Biochemist: The site on this gammaproteobacterial PilZ domain combines greasy strands with loops rich in charged residues. How does a small helical binder cover the hydrophobic surface while accommodating the polar groups beside it?

Target: MITQDDKRDFRRMQIEVPIRILVDGKEPEDGVCRDLSATGLAFASKHEFVIGQEVQISISAGGVLPPLEARVNVVRSDYERETGYYEMGGKIIEILQ

Starting binder, 75 residues: MSEEERRRIIRKLRDIFEMYRENKEIIKRYRDDPGGGKVSEEEIRQMERTLDKIFQWMLLMVLQEIEEAEEEEEQ

This is the structural model for those sequences.
Amino acid sequence: MITQDDKRDFRRMQIEVPIRILVDGKEPEDGVCRDLSATGLAFASKHEFVIGQEVQISISAGGVLPPLEARVNVVRSDYERETGYYEMGGKIIEILQ
Amino acid sequence: MSEEERRRIIRKLRDIFEMYRENKEIIKRYRDDPGGGKVSEEEIRQMERTLDKIFQWMLLMVLQEIEEAEEEEEQ
């Protein structure tokens, strides 16, 4: 019986789309969004963003469609040696419009 | 668009609508239990805004996929 998982964890959609990750005063970094929910996302990049760091993530829809822009606080970061990617998790602070 | 592409797109749309429905139900549980979780009204509104924007964006993403598939067919 699955009853407790529903109360606090939002369902995540796996989307595998390109993102750009921005930090004030630095050039944007490329990455990939692995999944997305109402409260968070999993994403990856060759560049490490550390736990506690706030980044702005631009999630691409492709073509001329506007991206989804979000302010995100990094809450998890793990290096995946086989791929050379940092696999990170973020809490969505705000969706920008 | 091929039959396989059509099925994949339909499944993706179903997943998006299921995600939206399930997450709205979670938000409703927060709203119905204000004493239990102690989630503020502003936090609930922010979660709803985030969910609605993500849902809208995912629908636009699927529409783009359909348009690109139709353009390839016309060529």
């Amino acid at each position: 019986m699955i009853t407790q998982d529903d109360k606090r964890d939002f369902r995540r959609m796996q989307i595998e789309v390109p993102i750009r990750i921005l930090v004030d005063g630095k050039e944007p970094e490329d990455g990939v969004c692995r999944d997305l929910s109402a409260t968070g996302l999993a994403f990856a990049s060759k560049h490490e963003f550390v736990i506690g760091q706030e980044v702005q993530i631009s999630i691409s829809a492709g073509g001329v469609l506007p991206p989804l822009e979000a302010r995100v606080n990094v809450v998890r970061s793990d290096y995946e040696r086989e791929t050379g990617y940092y696999e990170m998790g973020g809490k969505i602070i705000e969706i920008l419009q | 668009m091929s039959e396989e592409e059509r099925r994949r797109i339909i499944r993706k749309l179903r997943d998006i609508f299921e995600m939206y429905r399930e997450n709205k139900e979670i938000i409703k549980r927060y709203r119905d239990d204000p004493g239990g979780g102690k989630v503020s009204e502003e936090e609930i509104r922010q979660m709803e805004r985030t969910l609605d924007k993500i849902f809208q964006w995912m629908l636009l993403m699927v529409l783009q996929e359909i348009e690109e598939a139709e353009e390839e067919e016309e060529q």

Structural biologist: In the starting model, its first helix lies along the target's loop around Phe10 and Arg11, while its second covers hydrophobic residues including the target's Leu36, Ile59 and Ile95. All structures and binding effects here are computed, and would need experiments to confirm them.

Biochemist: Each mutant is compared with the best design so far, the parent sequence. What's the binding outcome of Arg29Lys?

Structural biologist: No meaningful shift is predicted. Neither side chain holds a steady contact with the target from this spot on the first helix, and the positive charge is conserved. The parent sequence stays.

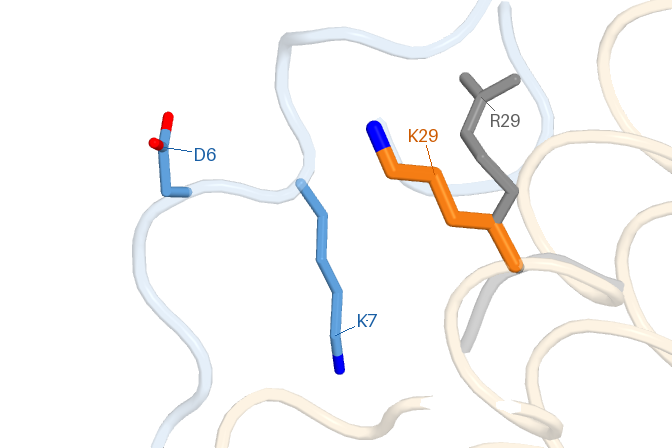
Arg29Lys near target Asp6 and Lys7, with the old side chain gray, the new one orange and target residues blue. These views use one predicted model apiece and draw its polar contacts as dashes; the text goes by what most predictions agree on, which may be fewer bonds.

Biochemist: Is it true that Ile54Leu would leave binding unaffected?

Structural biologist: Yes, essentially, in the prediction. Ile54, on the second helix, rests against the target's Leu36. Leucine keeps that contact and also reaches Ser37, but the similarly sized hydrocarbon brings no clear advantage, so isoleucine stays.

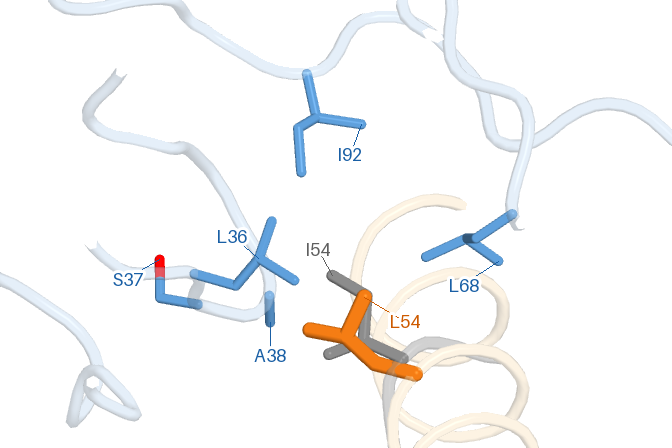
Ile54Leu with target Leu36, Ser37 and Ala38.

Biochemist: What does Met19Gln do to binding?

Structural biologist: Nothing notable; predicted binding holds steady. Met19, on the first helix, lies against the target's Arg11 and Met13. The more polar glutamine retains only Met13, and the binder's Thr50 loses touch with target Ile92. Those losses apparently cost little, but the mutation is not kept.

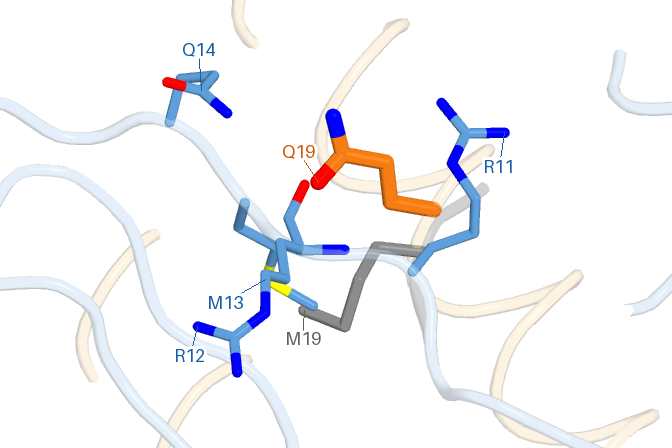
Met19Gln with target Arg11 and Met13.

Biochemist: Does Met19Trp favour or disfavour binding?

Structural biologist: It strongly favours predicted binding. Tryptophan keeps methionine's contacts with target Arg11 and Met13, extends to Arg12 and hydrogen-bonds to the Arg11 backbone. A broad ring with an NH donor probably suits a loop offering both side-chain surface and exposed backbone. Although the binder's Ile54 slips off target Leu36, this mutant becomes the parent sequence.

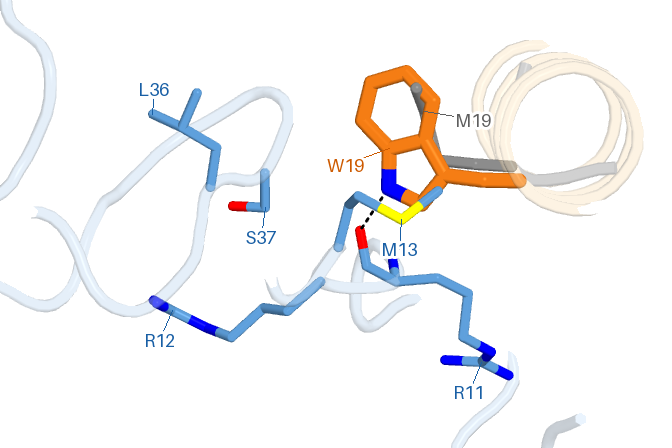
Met19Trp with target Arg11, Arg12 and Met13.

Biochemist: Explain what Trp57Leu does to binding.

Structural biologist: It enhances binding in the model. Trp57, on the second helix, touches the target's Ile15, Leu36, Ile59, Ala61 and Leu68, and hydrogen-bonds to the Ile59 backbone. Leucine retains just the packing with Ile59, Ala61 and Leu68.

Elsewhere, the binder's Arg49 gains a hydrogen bond to the target's Ile95 backbone, Lys53 meets Leu68, and Ile54 regains Leu36, while Leu51 loosens from Ala38 and Gln64 leaves Leu65. The smaller side chain may let the helix settle better against the strands. Leu57 joins Trp19 in the parent sequence.

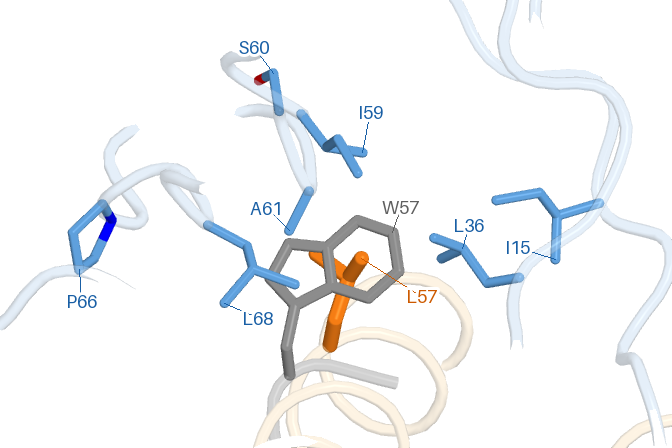
Trp57Leu with target Ile15, Leu36, Ile59, Ala61 and Leu68.

Biochemist: What's Arg29Lys likely to do in this background?

Structural biologist: Likely diminish binding, by the prediction. Arg29 now hydrogen-bonds to the target's Lys7 backbone and leans on Arg8. Lysine does neither, and the binder's Ile26 and Tyr30 also lose Arg8, including Tyr30's backbone hydrogen bond. Arginine's longer reach and flat guanidinium group seem to matter once this loop is engaged, which would explain why the same swap is harmless in the starting design. Arg29 stays.

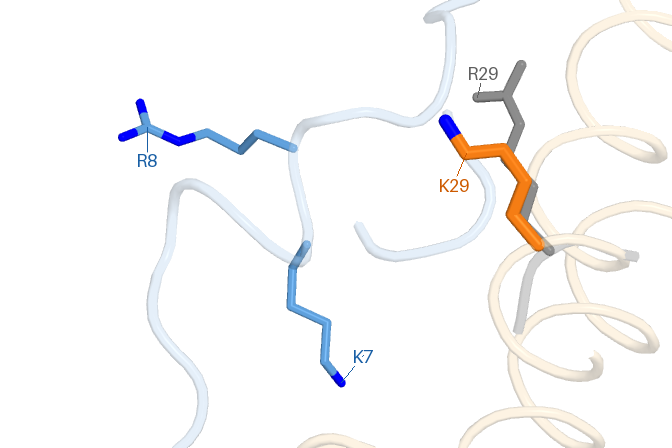
Arg29Lys with target Lys7 and Arg8.

Biochemist: What's the outcome of Ile54Ala?

Structural biologist: A reduction in predicted binding. Isoleucine spans target Leu36 and Ser37, whereas alanine reaches only Leu36, probably leaving space unfilled. The binder's Arg29 trades packing against target Arg8 for a hydrogen bond, Asp33 forms a salt bridge with Arg8, and Met58 reaches Leu36, but these do not compensate. The mutation is dropped.

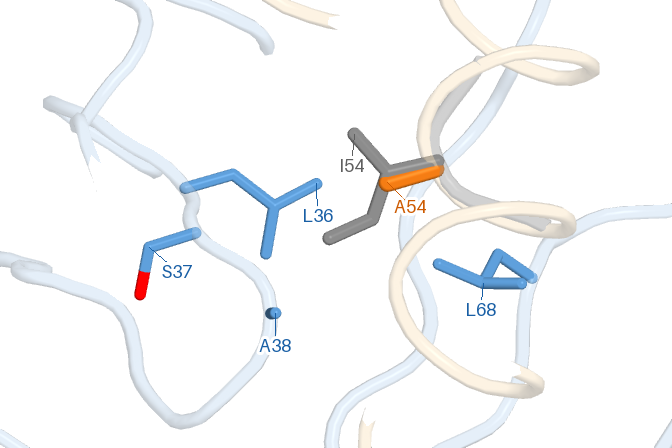
Ile54Ala with target Leu36 and Ser37.

Biochemist: Would Ile54Tyr leave binding unaffected?

Structural biologist: No, predicted binding drops sharply. The mutant cannot be placed reliably on the target, so there are no new contacts to interpret. The space by target Leu36 and Ser37 plausibly fits a medium aliphatic side chain, with alanine too small and tyrosine too large. Ile54 remains.

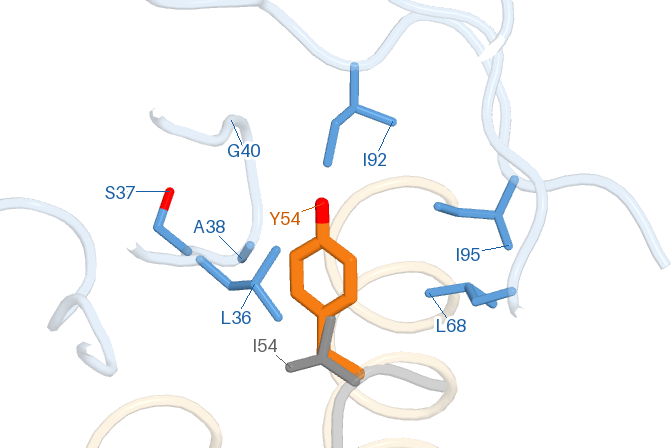
Ile54Tyr with target Leu36, Ser37, Ala38 and Leu68.

Biochemist: What does Ile26Tyr do?

Structural biologist: It greatly weakens predicted binding. Ile26, on the first helix, nestles among the target's Arg8, Phe10 and Arg11. With tyrosine, the binder's position becomes uncertain. I would infer that the long, rigid ring crowds a loop that fits closely around isoleucine, so the parent sequence stands.

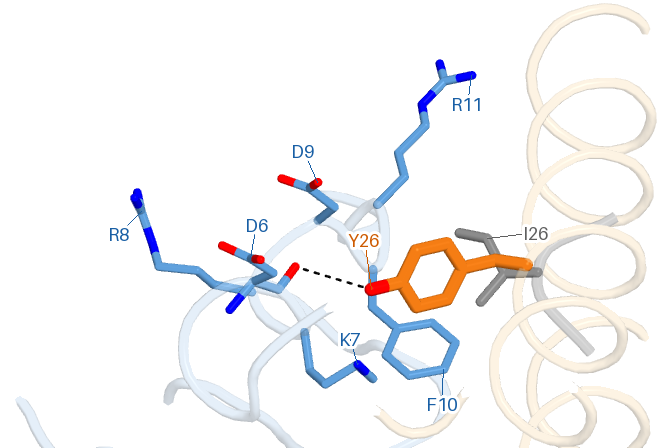
Ile26Tyr with target Arg8, Phe10 and Arg11.

Biochemist: Is Gln64Asp favourable or unfavourable?

Structural biologist: Strongly unfavourable in the prediction. Gln64, late in the second helix, rests against the target's Gly62, and the mutant has no dependable bound arrangement. That modest contact hardly explains so large an effect. Aspartate may be a poor helix former here, or its charge may sit badly beside the loop's backbone carbonyls. Glutamine stays.

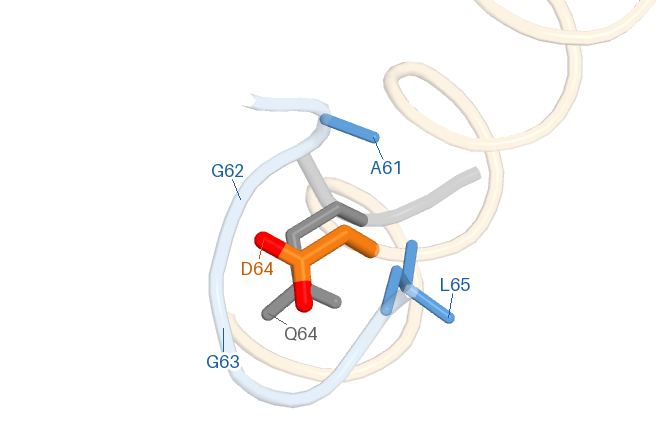
Gln64Asp with target Ala61, Gly62, Gly63 and Leu65.

Biochemist: Explain the effect of Leu51Tyr.

Structural biologist: It severely impairs modelled binding. Leu51, on the second helix, only grazes the target's Ala38, yet tyrosine leaves the complex without a trustworthy structure. Perhaps the ring has no room, against either the target or the binder's other helix. The mutation is not kept.

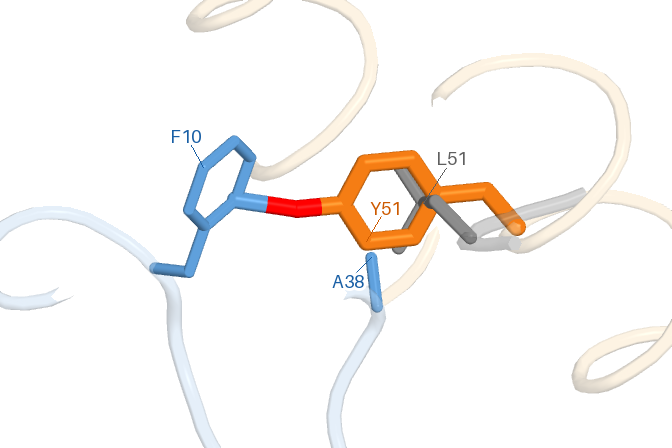
Leu51Tyr with target Phe10 and Ala38.

Biochemist: What's Gln46Leu likely to do?

Structural biologist: Likely enhance binding, according to the model. Gln46, early in the second helix, just brushes the target strand at Ile93, Glu94 and Ile95. Leucine makes firmer contact with Ile93 and Glu94. Hydrocarbon probably suits the isoleucine and the nonpolar stem of the glutamate better than an amide does. Leu46 enters the parent sequence.

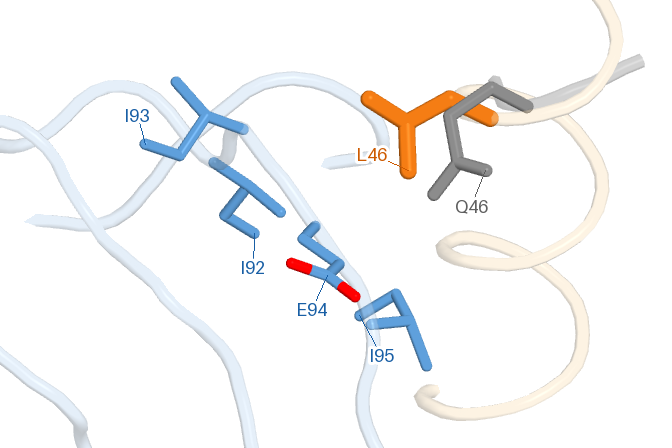
Gln46Leu with target Ile93, Glu94 and Ile95.

Biochemist: What's the binding outcome of Leu46Tyr?

Structural biologist: A large predicted reduction. Where leucine sits against target Ile93 and Glu94, tyrosine yields no credible docked structure. Since both glutamine and leucine are accommodated, the ring's size or rigidity is a likelier cause than its polar hydroxyl. Leu46 stays.

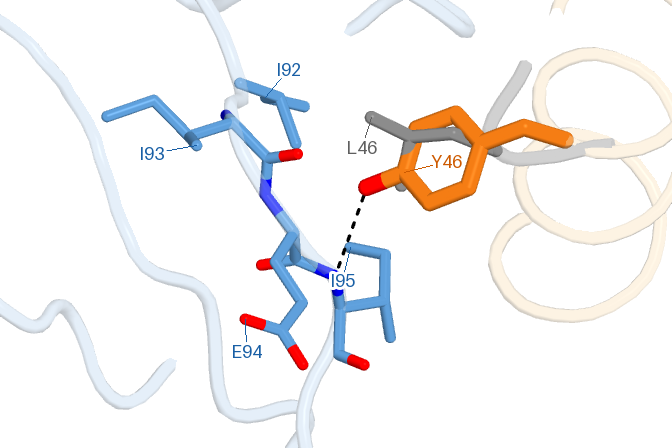
Leu46Tyr with target Ile93 and Glu94.

Biochemist: Is it true that Phe17Tyr would leave binding unaffected?

Structural biologist: Yes, the prediction is essentially the same. Neither ring makes lasting contact with the target from this first-helix position, so the added hydroxyl has no partner there. The binder's Leu60 picks up target Pro66 and Arg29 loses its packing with Arg8, to no net effect. Phe17 is retained.

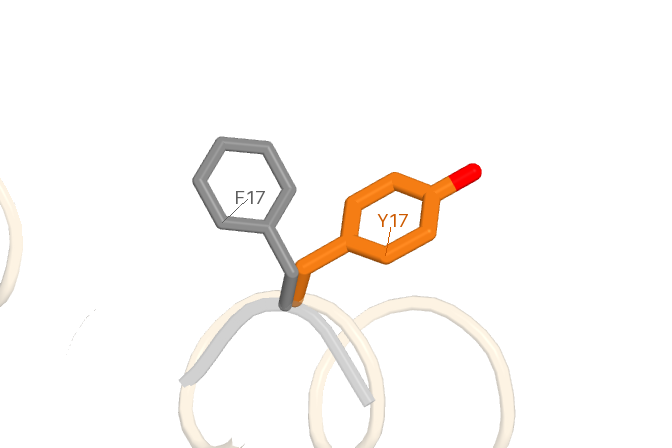
Phe17Tyr, with no target residue close enough to be drawn.

Biochemist: What does Gly36Lys do to binding?

Structural biologist: Nothing notable in the model. The binder's Gly36 lies in the loop between its helices, and neither it nor lysine engages the target. Arg29 again loses its packing against target Arg8, which suggests that this contact alone is dispensable. The parent sequence is unchanged.

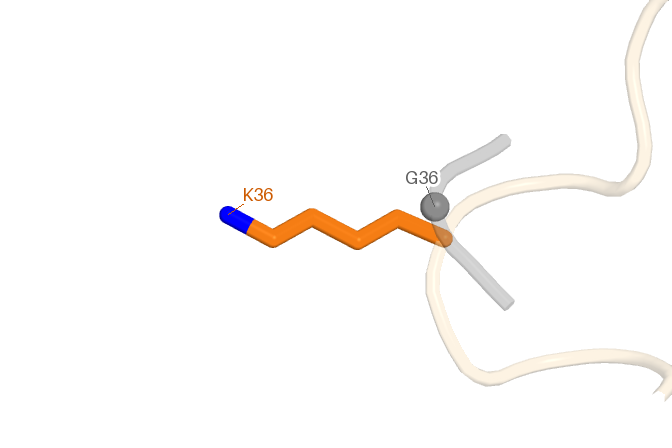
Gly36Lys, with no target residue near enough to show.

Biochemist: Does Met47Tyr favour or disfavour binding?

Structural biologist: It is predicted to do neither. Met47, on the second helix, contacts the target's Phe10 and Thr39. Tyrosine keeps these and adds Ala38, while the binder's Arg29 stops leaning on target Arg8. There seems to be room for a ring here but no reward, so methionine stays.

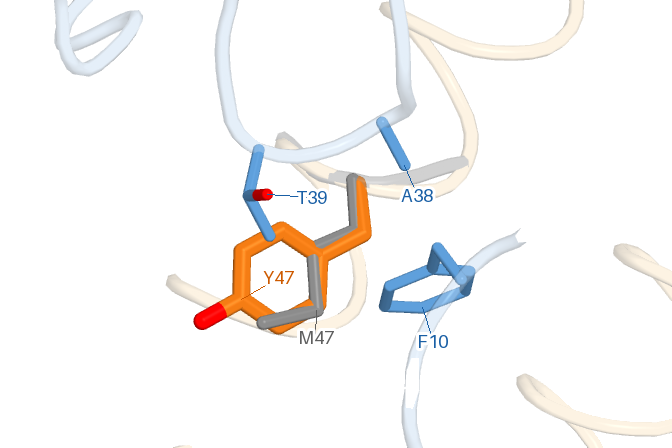
Met47Tyr with target Phe10, Ala38 and Thr39.

Biochemist: Explain what Leu63Glu does.

Structural biologist: It leaves computed binding about the same. Neither residue has a steady target contact from this second-helix position, so the new charge presumably faces solvent. The binder's Ile54 gains target Met13, and Arg29 loses its packing with Arg8. The mutation is not carried forward.

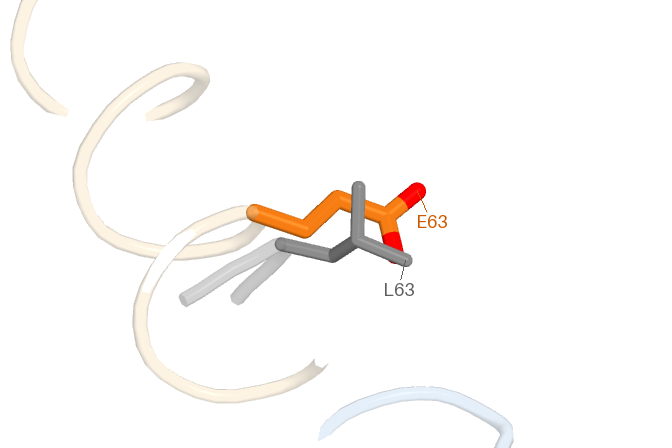
Leu63Glu, with no target residue within drawing range.

Biochemist: What's Leu51Gly likely to do?

Structural biologist: Likely nothing, as predicted binding hardly moves. Glycine, like leucine, only skims the target's Ala38. The binder's Asp15 gains a salt bridge with target Arg11 and Leu46 reaches Ile95, while Asn23 loses its hydrogen bond to the Arg11 backbone. Given the tyrosine result, position 51 seems to contribute little while still limiting bulk. Leu51 stays.

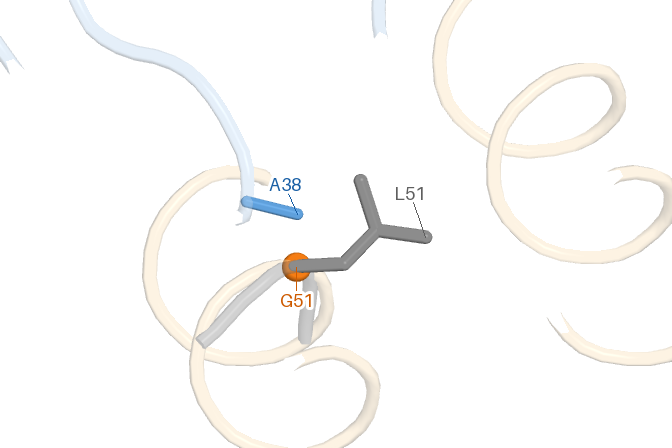
Leu51Gly with target Ala38.

Biochemist: Which design comes out best overall?

Structural biologist: The one carrying Met19Trp + Gln46Leu + Trp57Leu. It is predicted to bind far better than the starting design, and its interface is modelled with confidence.

Final binder: MSEEERRRIIRKLRDIFEWYRENKEIIKRYRDDPGGGKVSEEEIRLMERTLDKIFQLMLLMVLQEIEEAEEEEEQ

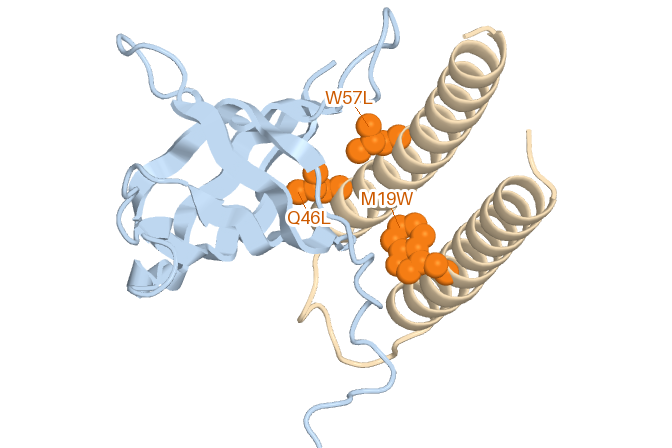
The whole final complex, with the target pale blue, the binder pale orange and the side chains that differ from the start as orange spheres.

Biochemist: So what does this target want from a binder?

Structural biologist: Along the target loop from Lys7 to Met13, the predictions favour side chains that combine packing with hydrogen bonds to the backbone. Tryptophan at binder position 19 gives the largest gain, and arginine outperforms lysine at 29 once that loop is engaged. The binder's Asn23 and Tyr30 also bond to the backbone, and Ile26 and Ile27 cover target Phe10, though of these only Ile26 is probed by mutation.

Against the strands, they favour medium aliphatic side chains: leucine at binder position 46 for target Ile93 and Glu94, isoleucine or probably leucine at 54 for Leu36 and Ser37, and leucine at 57 for Ile59, Leu68 and the neighbouring Ala61. The binder's Met47, Arg49, Thr50, Lys53, Met58, Leu60 and Met61 complete that face.

They disfavour tyrosine at binder positions 26, 46, 51 and 54, alanine at 54 and aspartate at 64, while the swaps at 17, 36, 47 and 63 make little difference. Above all, the predictions favour a side chain sized to its site, since tryptophan is the better choice against the arginine-rich loop and the poorer one against the hydrophobic strands.